User: What is the target, and where does the binder sit?

Expert: It is a flavodoxin domain-containing protein from Betaproteobacteria. The site combines exposed loops with a largely hydrophobic helical surface.

User: Here is the target: MPKALIVFATEDGQTAKVASRLAEALAAAGVEVALRDCARGDAGAHLAAYDGVVIGSGIHFGHAAKPLLALVKGHRAVLATRHTAFFSVSLSAGGPNRDPDAAKRHLVQFSEETGLQPDLSASFAGAIRHSRYGFLRTILAHFSLRKTGLPEPGDHEYTDWKAVGAFAEAFAKRLASPKR

And the starting three-helix, 76-residue minibinder: SEEEEAEFKEKQEYAREVMLELEDELGDDEEIRQVLQIMYEQFAKLIAKGISMKKLKKMLKEFRKLMKKQVKEMRQ

Modelled complex:
């Protein structure tokens, strides 16, 4: 039974939710899965024990989370010998502020910053939770950016769960083949 | 277009540093974080469309002022 690790960094919880759904989908495909929040002190421990490693991050002002980038850089040599996947979670990947070119740049920047070339990568749409647009609308109006890409107030989840499932299936197929 | 890519990255980094400074100064409140994230994406779009560094700096200076004012009012 192949073993996989999912290591993720999350700020608002959506990346953690994506990571959990990936873990469920991989487990359903017969993969033994461990899930680690990068914020935990042992997130990079024993990477060589896993046949594959999925790396996930929310995008923070155009970049993956700094602790996640540091973890990947520090373990690049081991990760290069495993099946690897990277996913980003951002509002650039879907929703009213969608910017597909930016979403693609996030994936390129991950590889540039870490030196790791994942076997698979994807940009998943994020979510807006408990949005309140009072002073945001004032700021946008000041810059003549009114209503561009703003949903109604409240919770909005833009994540395409079929795409998340397809990503898990693709990674599970790679784990069935030895990485040499 | 190496010059264009270098200018794009310079503007992107400038905007990111302003957001990081504001996040550190104003705190990690969820609403503040959401505003900073949404506004970063708006500035990123302007950068992709070729806004000059001079105009970007002016806009970000005004953004700093507006953020500080709005957060202060929110905390009354």

Expert: All structures and binding changes discussed here are computed, not measured. Substitutions are in the binder, and each candidate is compared with the incumbent, the best design so far.

User: With p.Glu31Asp and p.Ile38Glu, does the binder hold on more firmly?

Expert: No, less firmly, by prediction. On binder helix 2, Asp31 keeps the salt bridge to target Arg132 but loses Phe135. Ile38 packs against target Leu136, which Glu38 only grazes. A charge beside that leucine may be costly, though neither change is tested alone.

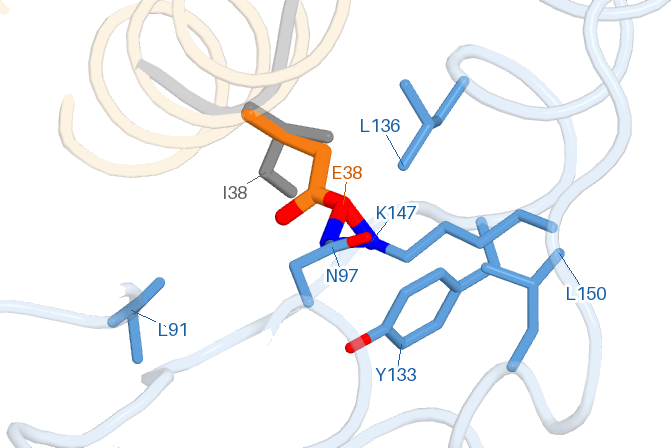
Binder p.Ile38Glu near target Leu91, Asn97 and Leu136, with the old side chain gray, the new orange and target residues blue. Throughout, dashed lines are the polar contacts of just the one model drawn; the text counts only contacts that most of the models share.

User: Could p.Gln34Leu, p.Gln42Glu and p.Phe63Thr boost binding?

Expert: No, predicted binding drops. Leu34 trades a hydrogen bond to the target's Arg129 backbone for packing on Ile128 and Tyr133. Glu42 exchanges target Asn97 and Leu145 for a salt bridge with Arg146, while Thr63 keeps Phe143 but loses Ile139. The new contacts apparently fail to repay the losses.

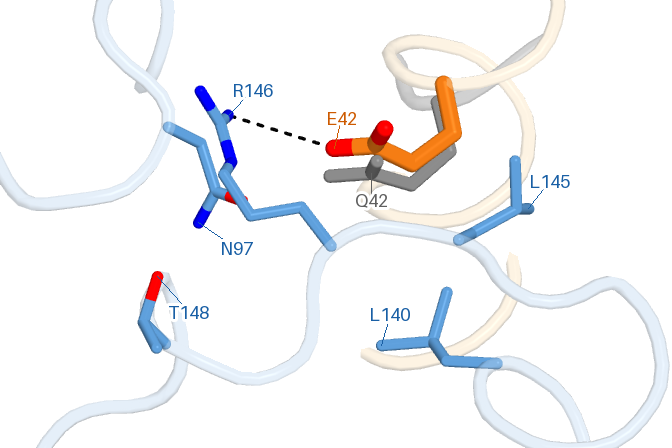
Binder p.Gln42Glu with target Asn97, Leu145 and Arg146.

User: True or false: p.Phe8Ala with p.Gln42Asn raises affinity.

Expert: False; predicted affinity stays about level. Ala8 gives up packing on target Arg105. Asn42 keeps target Leu145 and hydrogen-bonds to Thr148 instead of Asn97. These contacts may be dispensable, or the changes may offset each other.

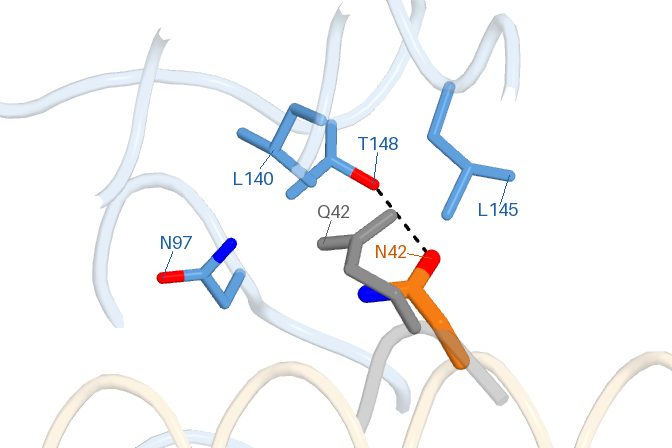
Binder p.Gln42Asn with target Asn97, Leu145 and Thr148.

User: Describe the change in predicted affinity from p.Val71Leu.

Expert: It holds roughly steady, so the starting design remains the incumbent. The longer leucine on binder helix 3 rests against target Phe135, which valine hardly reaches, but that extra contact seems to add little.

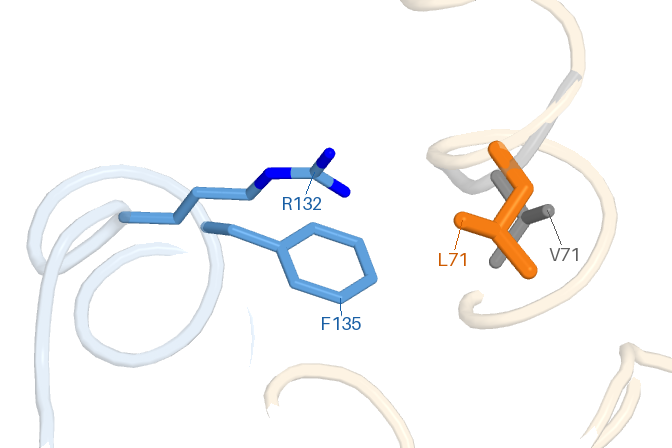
Binder p.Val71Leu with target Arg132 and Phe135.

User: Would p.Phe8Trp, p.Glu13Leu and p.Arg16Gly give a firmer hold?

Expert: No, the modelled hold is far weaker. On binder helix 1, Trp8 still meets target Arg105, and Leu13 loses a marginal touch on His63. Gly16 forfeits arginine's packing against target Phe61 and His63, and may also destabilize the helix. Binder Lys9 loses its salt bridge to target Glu112.

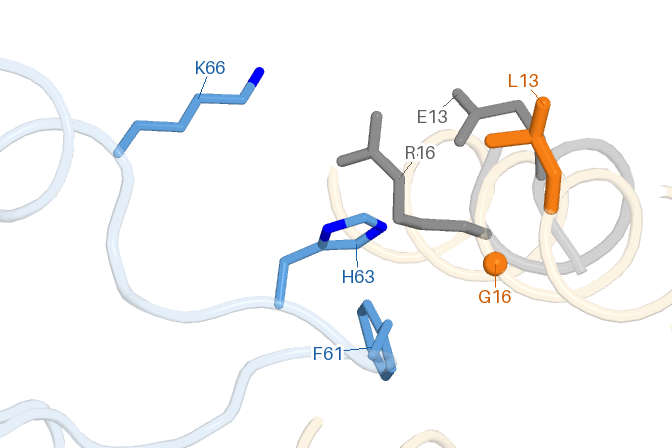
Binder p.Arg16Gly and p.Glu13Leu with target Phe61, His63 and Lys66.

User: Could p.Arg16Val with p.Phe63Thr strengthen binding?

Expert: Yes, predicted binding improves, making this the incumbent. Val16 still packs on target Phe61 while removing a positive charge near Lys66, plausibly easing repulsion. Thr63 keeps target Phe143, and binder Gln12 gains a hydrogen bond to target Gln109. Thr63 also appears in an earlier losing candidate, so its contribution is unclear.

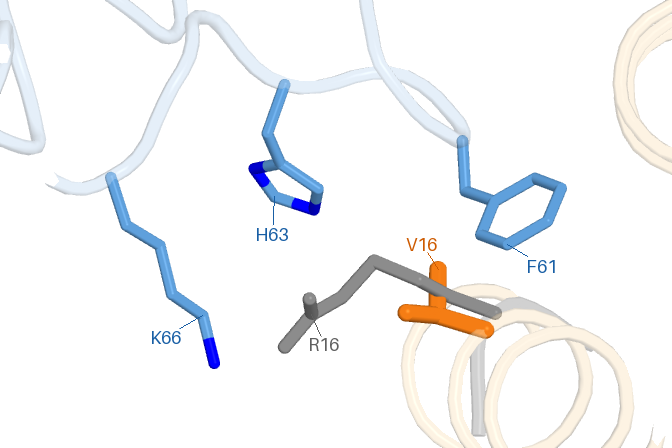
Binder p.Arg16Val with target Phe61, His63 and Lys66.

User: True or false: p.Val16Trp, p.Gln42His and p.Ala44Asn increase affinity.

Expert: False; predicted affinity falls sharply. Trp16 reaches target His63 as well as Phe61, His42 settles against Leu145, and Asn44, like alanine, only brushes Arg105. Binder Gln12 and Gln34 lose their hydrogen bonds, perhaps because the added bulk shifts the binder.

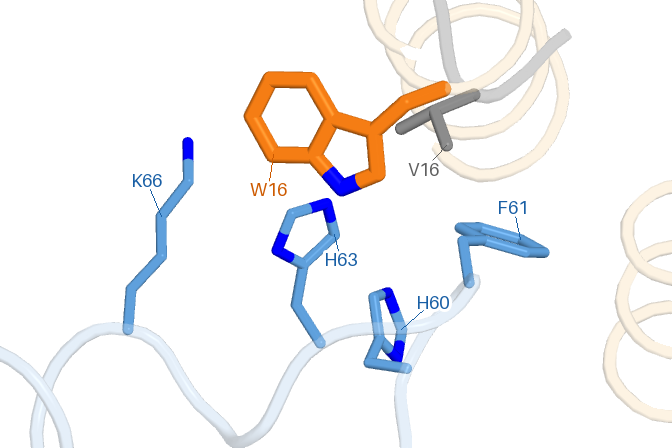
Binder p.Val16Trp with target His60, Phe61, His63 and Lys66.

User: How does predicted affinity respond to p.Gln70Glu?

Expert: It barely moves, and the incumbent stays. Both similarly shaped side chains lie against target Phe135, suggesting that charge matters little here.

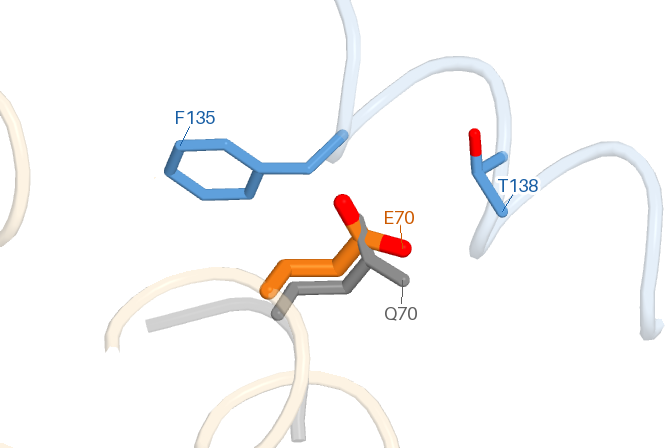
Binder p.Gln70Glu with target Phe135 and Thr138.

User: Does p.Glu23Ala tighten the grip?

Expert: No, the predicted grip is much weaker. Binder Glu23 hydrogen-bonds to target His60 and packs on Phe61; alanine does neither. Binder Gln37 also loses its packing on His60. This lone substitution suggests that Glu23 anchors the binder to that loop.

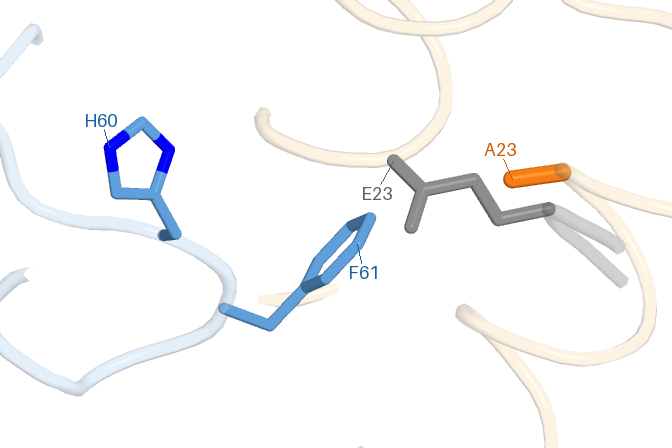
Binder p.Glu23Ala with target His60 and Phe61.

User: Could p.Gln37Glu, p.Glu62Lys and p.Leu66Val enhance binding?

Expert: Yes, computed binding improves, and all three enter the incumbent. Glu37 retains glutamine's packing and its hydrogen bond to the target's Phe61 backbone, and adds one to His60, a good partner for a carboxylate. On helix 3, Lys62 adds contact with target His142, while Val66 trades Ile139 for Phe143. The credit cannot be divided among them.

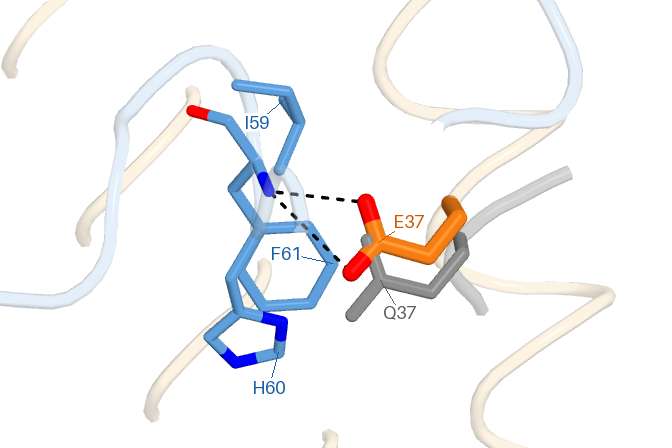
Binder p.Gln37Glu with target Ile59, His60 and Phe61.

User: True or false: p.Met39Ile improves affinity.

Expert: True, predicted affinity goes up, giving a new incumbent. Ile39 keeps target Ile139 and Phe143 but releases Leu145, while neighboring binder Ile38 gains Leu91 and Leu140. The stiffer, branched side chain may seat helix 2 better on this hydrophobic surface.

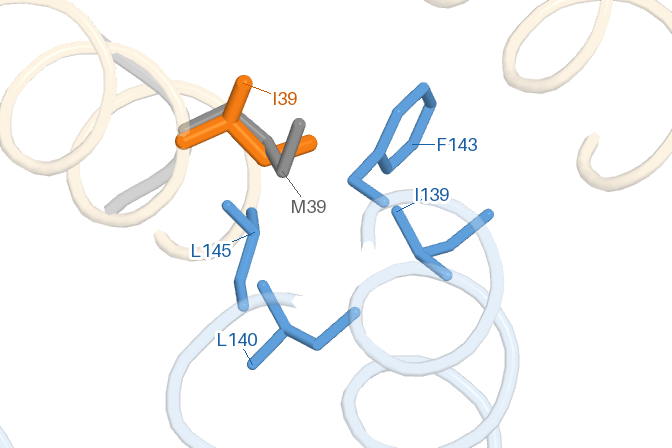
Binder p.Met39Ile with target Ile139, Leu140, Phe143 and Leu145.

User: What happens to predicted affinity with p.Leu36Phe?

Expert: It falls. Either side chain packs on target Phe61, but binder Glu31 loses its contact with target Ser131 and its hydrogen bond to the Arg132 backbone. The larger ring may nudge helix 2 out of place.

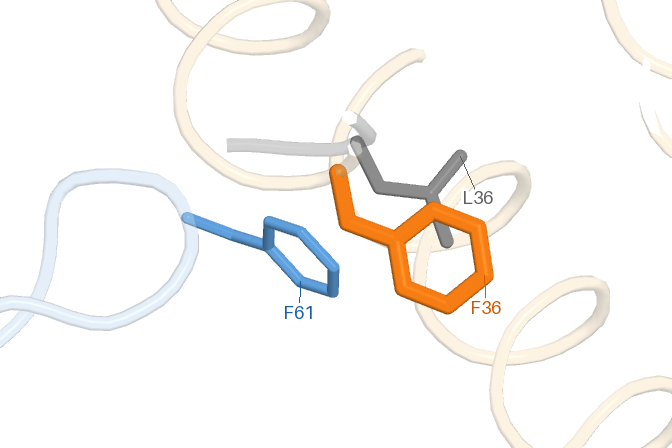
Binder p.Leu36Phe with target Phe61.

User: With p.Glu37Leu and p.Lys62Leu, is the hold firmer?

Expert: No, it is predicted to be far weaker. Leu62 packs on target His142, which lysine only skims in the incumbent. Leu37 still lies against target His60 and Phe61 but cannot make glutamate's hydrogen bonds, the likelier source of the loss.

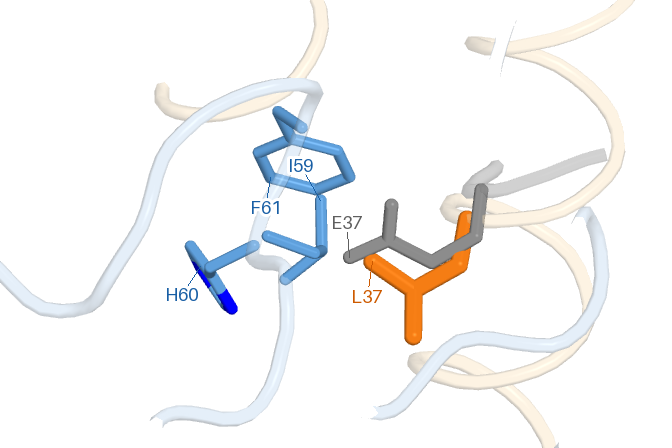
Binder p.Glu37Leu with target Ile59, His60 and Phe61.

User: Could p.Gln12Asn, p.Glu30Lys and p.Glu31Arg boost binding?

Expert: No, predicted binding drops steeply. The shorter Asn12 loses the hydrogen bond to target Gln109. Lys30 removes a like charge near target Asp12 and meets His130. Arg31 abandons target Ser131, Arg132 and Phe135 for His130 and Tyr133. Two new positive charges may be unwelcome beside this arginine-bearing loop.

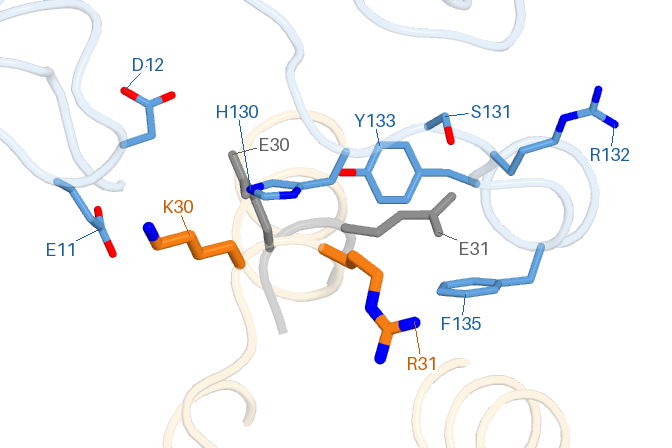
Binder p.Glu31Arg and p.Glu30Lys with target Asp12, His130, Arg132, Tyr133 and Phe135.

User: True or false: p.Glu37Tyr raises affinity.

Expert: False; predicted affinity falls sharply. Tyr37 keeps the packing and hydrogen-bonds to target Glu11, but loses the bonds to His60 and the Phe61 backbone. As with leucine, packing seems no replacement for those particular bonds.

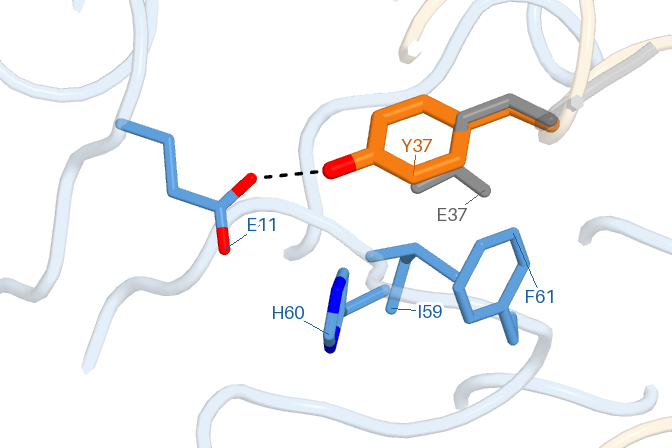
Binder p.Glu37Tyr with target Glu11, His60 and Phe61.

User: Which design comes out best?

Expert: The one carrying p.Arg16Val, p.Gln37Glu, p.Met39Ile, p.Glu62Lys, p.Leu66Val and p.Phe63Thr. Its predicted binding is far better than the start's, and its interface is modelled with confidence.

Its sequence is: SEEEEAEFKEKQEYAVEVMLELEDELGDDEEIRQVLEIIYEQFAKLIAKGISMKKLKKMLKKTRKVMKKQVKEMRQ

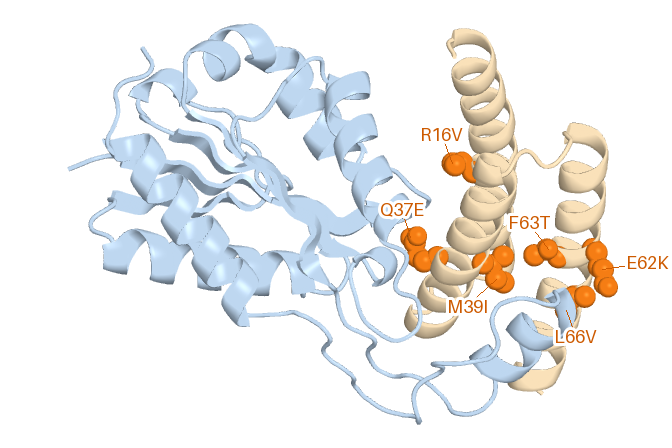
The final complex, with the target pale blue, the binder pale orange and side chains differing from the start as orange spheres.

User: So what does this target want from a binder?

Expert: The predictions favor glutamates at binder positions 23 and 37, both hydrogen-bonding to target His60, with the clearest support coming from single substitutions. Around target Phe61 they favor moderate-sized hydrophobic side chains, such as binder Val16 and Leu36. Binder Ile38 and Ile39 suit the hydrophobic surface formed by target Leu91, Ile139, Leu140 and Phe143. Grouped changes more tentatively support keeping binder Gln12, Glu31 and Gln34 for their hydrogen bonds, while positions 70 and 71 tolerate conservative changes.

The predictions disfavor removing either His60 partner or putting an aromatic ring at binder position 36. Less certainly, they argue against glycine or tryptophan at 16, a charge at 38, and positive charges at 30 and 31.